The target is a secreted protein from Lysobacter sp.: MTSKLLSALSTAVLGVAALGQSAPAQAGNVSNAQLSCYIDTYAYDYATIGECTGVWTPGTANNPSQAVFQVVGLTAGSYTFYWTDMSTGQVGVCGTNSISCLRSIRVNQFKTVRVTVIDNATGASKTVSATAEFLDGWN

The starting antibody Fv, with its heavy (H:) and light (L:) chains each numbered sequentially: VH: EVKLVESGGGLVKPGGSLKLSCTASGIIVSRSRMSWVRQIPEKRLEWVASINIYSITYYPDSVKGRFTISRDNVRNILYLQMSSLRSEDTALYYCARSESMDYWGQGTLVTVSS VL: DIVMTQAAFSNPVTLGTSASISCRSTKSIEELGYDNKLYWYLQKPGQSPQLLIYQNYYRYSGVPDRFSSSGSGTDFTLRISRVEAEDVGVYYCAQGLVDPTTFGGGTKLEIK

Here is the predicted structure of the unmutated complex.
């Protein structure tokens, strides 16, 4: 797909032949989006919606481990993702084109992550969150 | 103990197809991110496919459309279906577990030669 | 894609001294909010790669404390204190922040 830009008619930005055609963006659907997570341990990682728990014992996981957050329930489409670490308020923590977000998590820590998902074709959005907790199974 | 064993490598002509297997014990392949990584002998490692616990698959442009990662959850086997093979696909192919790739098999050699 | 660059050989070291192996990325792999998805692997002769360091700072279970990693942004360094004969092999860095996951070309540890 070459130059798209003669339609930038109000600016001095010049492109070559803006007359190329592209397919319309496929509309998605955010209404069923949920945020799932799991903690990446050695043994059996089991994802849950909205909250997830991992248990550390010697030989079953590293400390810290990685908490994996992923949006589920999207249909085919083009989406933008805005990730926020809710414990710090920091935005943009995992970029805008990633359906997943990995966070370090230490024993006896929890991490809450929020994502706003935007359907690029329609502008529809949904905001979901999840909390990962990593428990000390050893004491 | 986690153990990953790759198989199915061999000699194939350009344009041919080959299916690799990774038999796992000590883990459940459907409950970890699983990846295929290849290595040209004494050269760089190249990631070529992943499947996550949600069954979403990922590929780099170099193999997209030609390679398919899949798994059989009953038999606990990870697969890599390769088609339209090229000489540059010649490599040792490893399977690796998790987001950090903390367990690797020993590799299975694929040779694409006319 | 983010390109990870390593020199093919370390500076030669004497057994029992320290070695450093550098890795550079074409774009920052530092996440806002304190995480570096930078990994180090060792491939000993005739073996598959093994994980040494995950998230730039943390030794994988069973890795001796003479291995450490530092750096941020685009520049990362693996340090090996008190180099031993079993440390011989090729060291790879990799980034896992942005798909596709990419590996450096590997640095062979050289012993005088």
């Amino acid at each position: 797909m070459t130059s798209k830009l003669l339609s930038a008619l109000s600016t001095a930005v010049l492109g070559v032949a803006a007359l190329g055609q592209s397919a319309p963006a496929q509309a998605g659907n955010v209404s069923n989006a949920q945020l799932s997570c799991y903690i990446d341990t050695y043994a059996y990682d089991y994802a849950t919606i909205g909250e997830c728990t991992g248990v550390w014992t010697p030989g079953t996981a590293n400390n810290p481990s990685q908490a994996v957050f992923q949006v589920v329930g999207l249909t085919a489409g083009s989406y933008t993702f805005y990730w926020t670490d809710m414990s710090t308020g920091q935005v943009g923590v995992c970029g805008t084109n990633s359906i997943s977000c990995l966070r370090s998590i230490r024993v006896n820590q929890f991490k809450t992550v929020r994502v706003t998902v935007i359907d690029n074709a329609t502008g529809a959005s949904k905001t979901v969150s999840a909390t990962a907790e990593f428990l000390d199974g050893w004491n | 103990e986690v153990k990953l064993v790759e198989s199915g490598g061999g000699l194939v002509k350009p344009g041919g197809s080959l299916k690799l297997s990774c038999t796992a014990s000590g883990i459940i392949v459907s409950r970890s991110r699983m990846s295929w990584v290849r290595q040209i002998p004494e050269k760089r490692l190249e990631w070529v496919a992943s499947i996550n616990i949600y069954s979403i698959t990922y590929y780099p442009d170099s193999v997209k459309g030609r390679f398919t990662i899949s798994r059989d959850n009953v038999r606990n086997i990870l697969y890599l279906q390769m088609s339209s093979l090229r000489s540059e696909d010649t490599a040792l192919y490893y399977c690796a577990r998790s987001e950090s790739m903390d367990y690797w098999g020993q590799g299975t050699l694929v040779t694409v030669s006319s | 894609d983010i390109v990870m660059t390593q020199a093919a050989f370390s500076n030669p070291v004497t057994l029992g001294t320290s070695a450093s192996i550098s890795c550079r990325s074409t774009k920052s792999i530092e996440e806002l909010g304190y995480d570096n998805k930078l990994y180090w692997y060792l491939q000993k002769p005739g073996q598959s790669p093994q994980l040494l360091i995950y998230q730039n700072y943390y030794r994988y279970s069973g890795v001796p404390d003479r291995f450490s990693s530092s750096g941020s942004g685009t520049d990362f360094t693996l340090r090996i204190s008190r180099v031993e004969a079993e440390d011989v092999g090729v060291y790879y860095c990799a980034q896992g922040l942005v798909d596709p996951t990419t590996f450096g070309g590997g640095t062979k540890l050289e012993i005088k």

All structures and binding outcomes here are predictions from modeled interfaces, not measurements.

## Mutant 1: H:Y54W

H:Y54W, in CDR-H2, is predicted to improve binding. The tyrosine hydrogen-bonds to the target's S36 and lies against A47, Q70 and V72 (residues without a prefix are the target's). Tryptophan keeps these contacts and also reaches C37, Y38 and V68. Its larger ring probably covers this strand surface more fully, outweighing losses elsewhere that include the L:E31 salt bridge to R103. This mutant becomes the current lead.

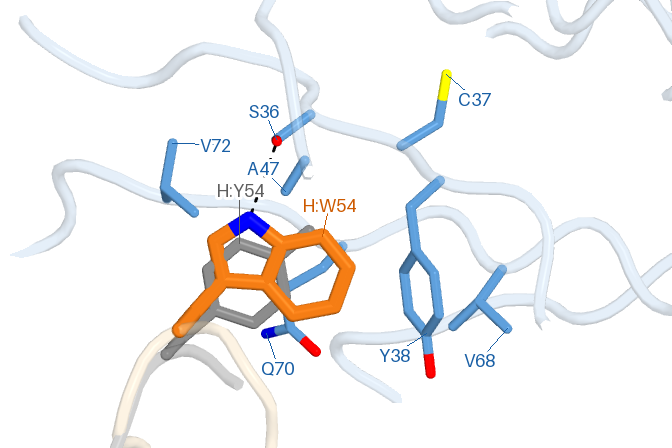
H:Y54W beside S36, C37, Y38, A47, V68, Q70 and V72, with the old side chain gray, the new one orange and target residues blue. Dashes in these pictures mark polar contacts in a single prediction; the text goes by what most predictions agree on, which may be fewer bonds.

## Mutant 2: L:G33L/L:Q55W

The pair L:G33L/L:Q55W is computed to be unfavorable. In CDR-L1, leucine exchanges glycine's faint contact with the G92–G95 stretch for an equally faint one with Q90. In CDR-L2, tryptophan keeps glutamine's contacts with Q66 and S104 and adds P64 and S65, but loses L102. The pose shifts, and H:I28 leaves Y44. Added bulk may displace the binder, though either substitution could be responsible. Neither is kept.

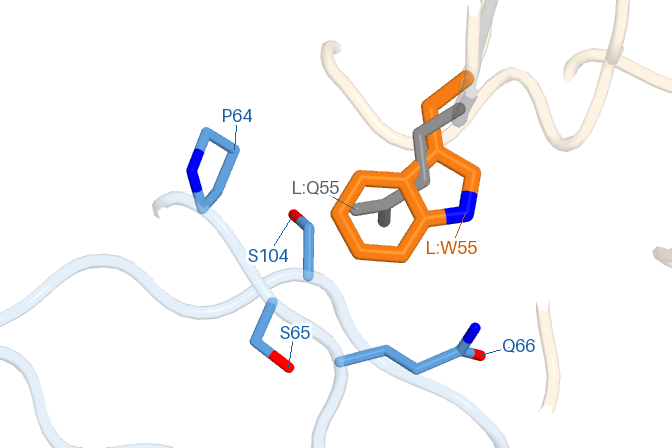
L:Q55W near P64, S65, Q66 and S104, with the old binder superimposed on the new pose.

## Mutant 3: H:S98Y/L:Y54V

Together, H:S98Y/L:Y54V are predicted to impair binding severely. The mutant has no reliable placement, so only the old contacts can guide us. H:S98, in CDR-H3, just grazes D40, while the framework residue L:Y54 rests against N62 and hydrogen-bonds to the P64 backbone. Valine cannot make that side-chain bond, and tyrosine might crowd CDR-H3, but this pair cannot separate the two effects. The current lead stands.

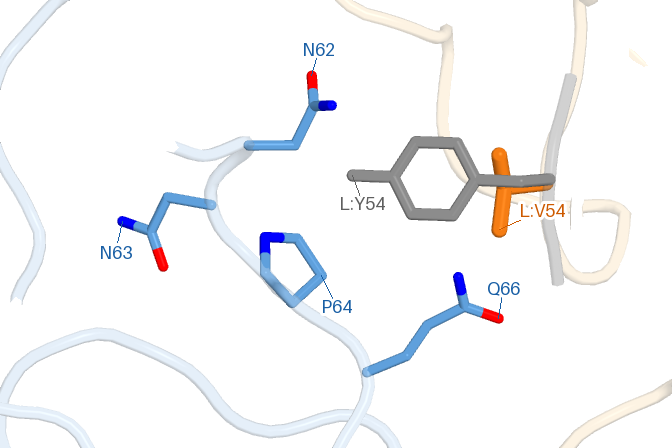
L:Y54V with N62, N63, P64 and Q66, the mutant overlaid on the earlier design's pose.

## Mutant 4: H:R31K/L:Y60R

H:R31K/L:Y60R is predicted to impair binding. H:R31, in CDR-H1, lies against Y46, whereas lysine only brushes D45 and Y46. In CDR-L2, arginine retains little of the contact that L:Y60 makes with Y42 and N62. Both substitutions remove a flat group, which may be what these tyrosine-rich loops prefer. A new salt bridge from H:R97 to D40 does not compensate, and the pair is dropped.

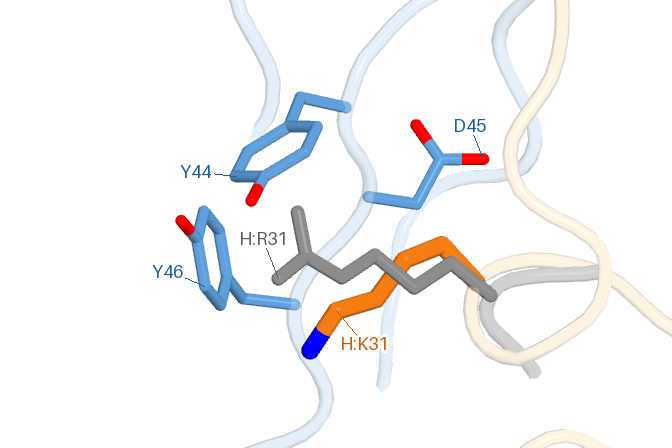
H:R31K next to Y44, D45 and Y46.

## Mutant 5: H:I56L/L:D35E

The calculation is favorable for H:I56L/L:D35E. In CDR-H2, isoleucine hardly reaches Q70, while leucine finds a nonpolar partner in I99. In CDR-L1, aspartate is only loosely near C94, L102 and R103. Glutamate, one carbon longer, lies along R103, forms a salt bridge with it and hydrogen-bonds to the S104 backbone. Better reach could explain the gain at either site, and both substitutions enter the current lead.

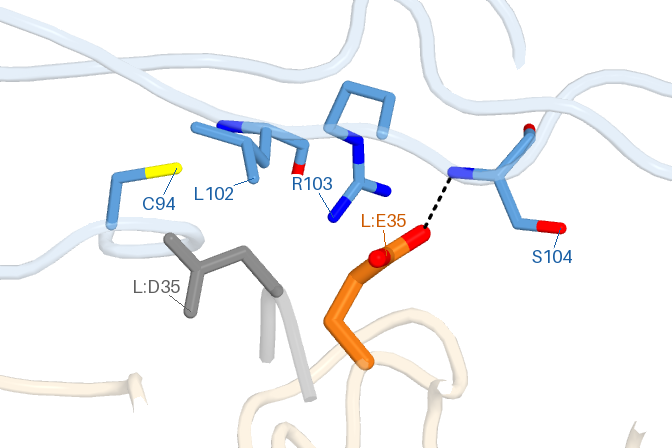
L:D35E among C94, L102, R103 and S104.

## Mutant 6: H:E99Y

On its own, H:E99Y in CDR-H3 is computed to be unfavorable. Tyrosine preserves the backbone hydrogen bond to D40 and the contacts with V68 and L102. It gives up glutamate's hydrogen bond to Y38 and its close fit against D40, and L:K37 also loses L102. The site seems to value a well-placed hydrogen-bond acceptor over an aromatic ring, so glutamate stays.

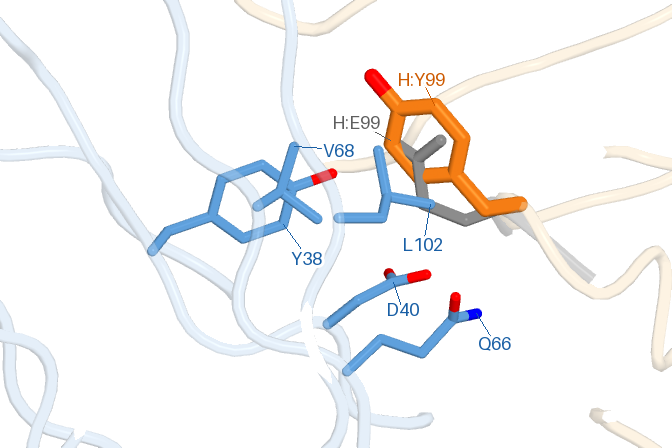
H:E99Y with Y38, D40, Q66, V68 and L102.

## Mutant 7: L:Y54A

L:Y54A is predicted to impair binding greatly. No trustworthy pose emerges once alanine replaces the ring that meets N62 and P64 and the hydroxyl that can bond to the P64 backbone. This framework tyrosine therefore looks like an anchor. Its loss could also account for mutant 3, without showing whether H:S98Y did harm there. The current lead is unchanged.

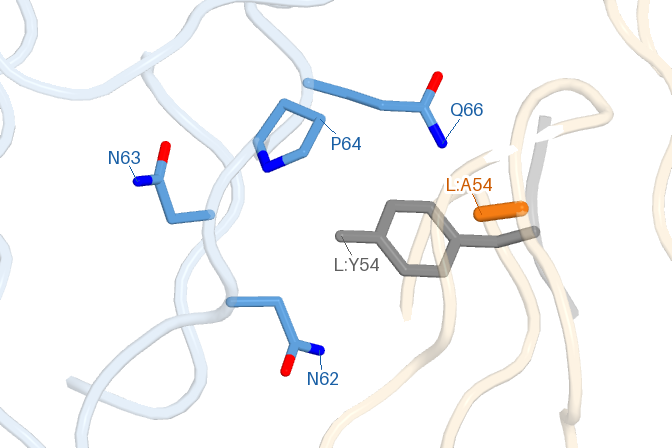
L:Y54A facing N62, N63, P64 and Q66.

## Mutant 8: L:E31I

In CDR-L1, L:E31I is computed to be strongly unfavorable. The glutamate touches V93 and C94, which might seem to invite a hydrophobic residue, yet the isoleucine mutant cannot be placed with confidence. The contacts do not explain so large an effect. Losing negative charge near R103, or straining the loop with a branched side chain, may contribute. The substitution is discarded.

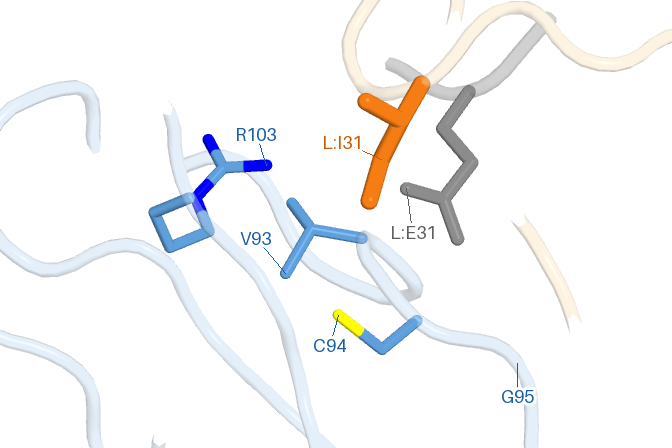
L:E31I near V93, C94, G95 and R103, with the mutant set onto the earlier design's pose.

## Mutant 9: L:Y60F/L:V98P

Binding is predicted to improve with L:Y60F/L:V98P. Phenylalanine keeps tyrosine's contacts with Y42 and N62, suggesting that the hydroxyl is dispensable. In CDR-L3, valine has no consistent partner and proline only skims S100, though it may stiffen the loop. Elsewhere, H:R97 gains a salt bridge to D40 and moves its hydrogen bond from the Y42 backbone to that of T41, while H:Y103 meets Y42. The credit cannot be divided, and both substitutions are carried forward.

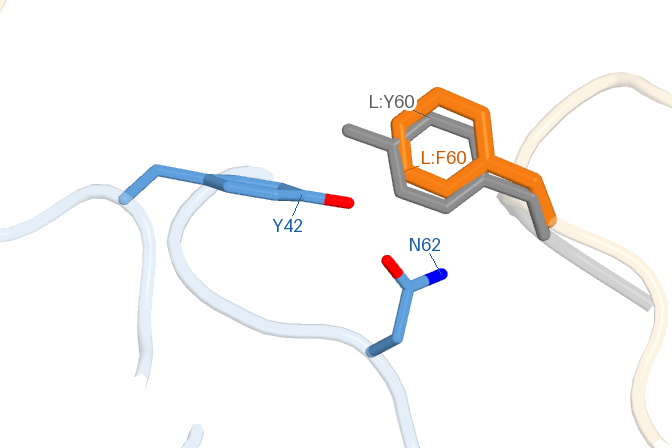
L:Y60F alongside Y42 and N62.

## Mutant 10: H:I28M/H:R33H

H:I28M/H:R33H, both in CDR-H1, leave predicted binding about the same. Methionine sits against Y44 as isoleucine does, and histidine is as marginal to Y38 as arginine is. H:I27 and H:R31 gain contacts with Y42 and Y44, but H:E99 loses its backbone bond to D40 and lies close to that like charge. These changes may cancel, and the pair is not adopted.

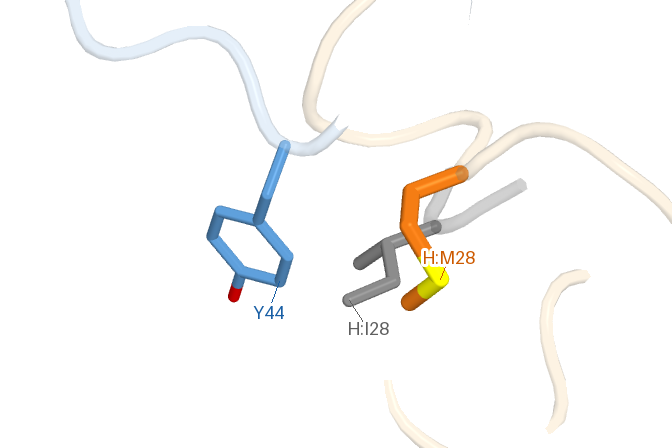
H:I28M against Y44.

## Mutant 11: H:W54N/L:G33D

A large penalty is computed for H:W54N/L:G33D. Asparagine hydrogen-bonds to S36 and Q70 and still touches V72, but abandons tryptophan's contacts with C37, Y38, A47 and V68. Aspartate keeps glycine's backbone bond to R103 and adds a salt bridge to it, plus a hydrogen bond to the C94 backbone. Given mutant 1, the lost ring is the likelier cause, although a cost from replacing glycine cannot be excluded. New polar bonds do not rescue this mutant, and it is set aside.

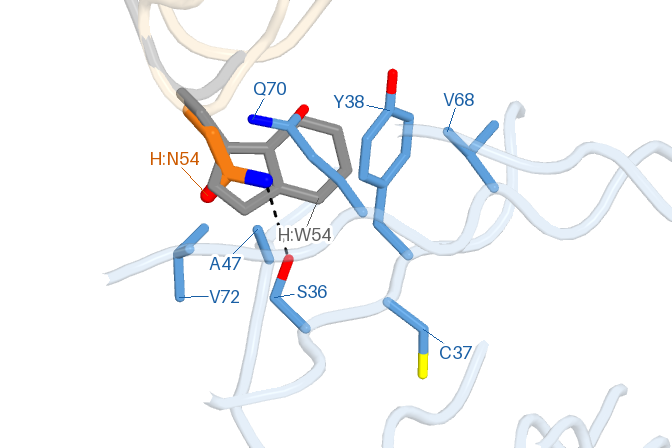
H:W54N with S36, C37, Y38, A47, V68, Q70 and V72.

## Mutant 12: H:S98G

H:S98G is computed to be favorable. Serine and glycine both make only glancing contact with D40, so the site itself offers no explanation. Elsewhere, H:I27 gains Y42, H:I53 gains D45 and H:R31 moves from Y46 to Y44, while L:Y54 loses N62 and L:F60 loses Y42. Glycine may give CDR-H3 room or flexibility to settle, which would be consistent with the poor showing of the mutant carrying tyrosine here. It joins the current lead.

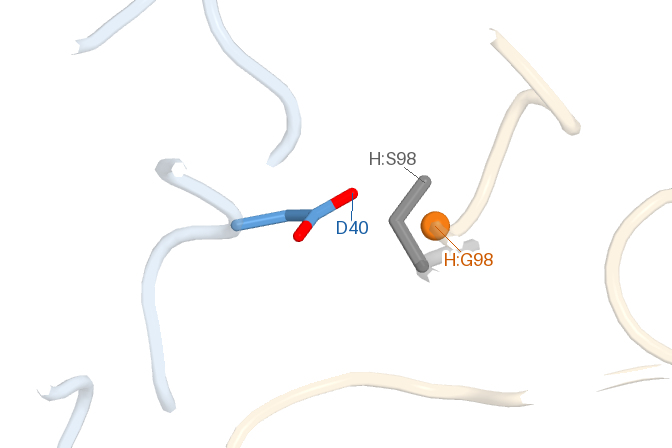
H:S98G near D40.

## Mutant 13: H:E99Y

Made now beside H:G98, H:E99Y is predicted to impair binding. Glutamate hydrogen-bonds to Y38, bonds to D40 through its backbone, and fits against these residues, Q66 and V68. Tyrosine rests on V68 and L102 and makes neither bond. The agreement with mutant 6 suggests that the Y38 bond, lost both times, matters in either background. The current lead keeps its glutamate.

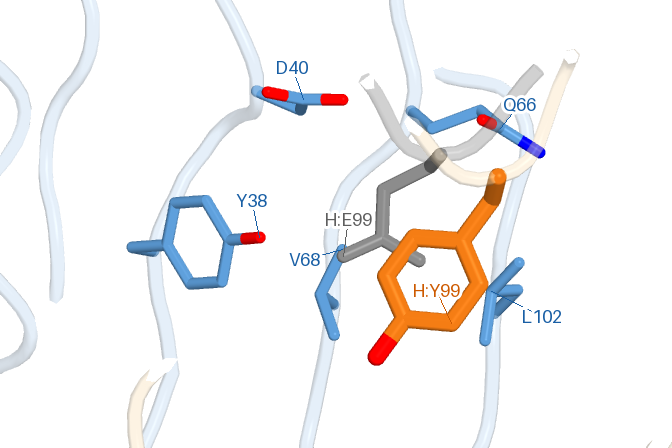
H:E99Y surrounded by Y38, D40, Q66, V68 and L102.

## Mutant 14: L:Y34F

L:Y34F, in CDR-L1, is computed to be essentially neutral. Neither ring holds a lasting contact with the target, so removing the hydroxyl probably changes little at the interface. Tyrosine is retained.

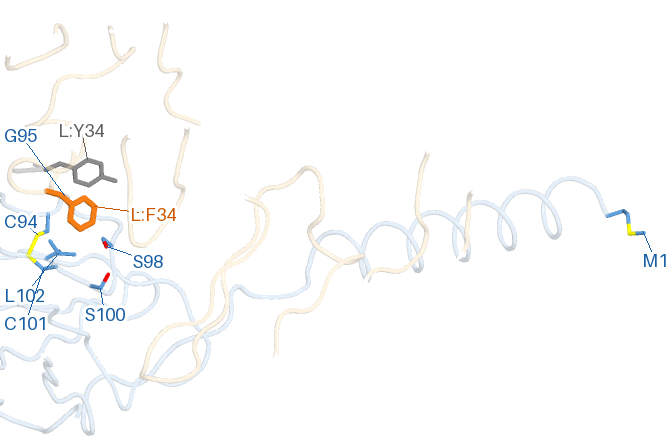
L:Y34F with M1, C94, G95, S98, S100, C101 and L102.

## The resulting design

The best design is mutant 12, which carries H:Y54W/H:I56L/H:S98G/L:D35E/L:Y60F/L:V98P. Its interface is modeled with confidence, and it is predicted to bind far better than the starting Fv.

Its sequences are: VH: EVKLVESGGGLVKPGGSLKLSCTASGIIVSRSRMSWVRQIPEKRLEWVASINIWSLTYYPDSVKGRFTISRDNVRNILYLQMSSLRSEDTALYYCARGESMDYWGQGTLVTVSS VL: DIVMTQAAFSNPVTLGTSASISCRSTKSIEELGYENKLYWYLQKPGQSPQLLIYQNYYRFSGVPDRFSSSGSGTDFTLRISRVEAEDVGVYYCAQGLPDPTTFGGGTKLEIK

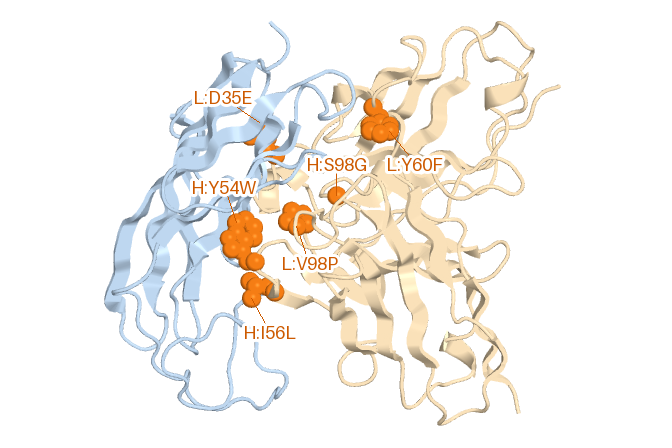
The whole final complex, with the target pale blue, the binder pale orange and side chains that differ from the start as orange spheres.

## What this target wants

The predictions favor a large aromatic at H:54, with tryptophan the best tried, to cover the surface around S36, Y38, V68 and Q70. They favor glutamate at H:99 to hydrogen-bond with Y38, glycine beside it at H:98, and tyrosine at L:54 to hold the P64 loop. Glutamate at L:31 is also worth preserving, although the reason is unclear.

With less certainty, because they arrived in pairs, the models favor glutamate at L:35 to reach R103, phenylalanine at L:60 beside N62, leucine at H:56 and proline at L:98. In the final model, H:R97 pairs with D40, H:I28 and H:R31 meet Y44, and several heavy-chain residues gather around Y42.

The predictions argue against shrinking H:54 or L:54, putting tyrosine at H:99 or putting isoleucine at L:31. Added bulk at L:33 and L:55 also fares poorly when combined. Overall, they favor keeping the aromatic anchors and adding polar bonds only where those anchors stay in place.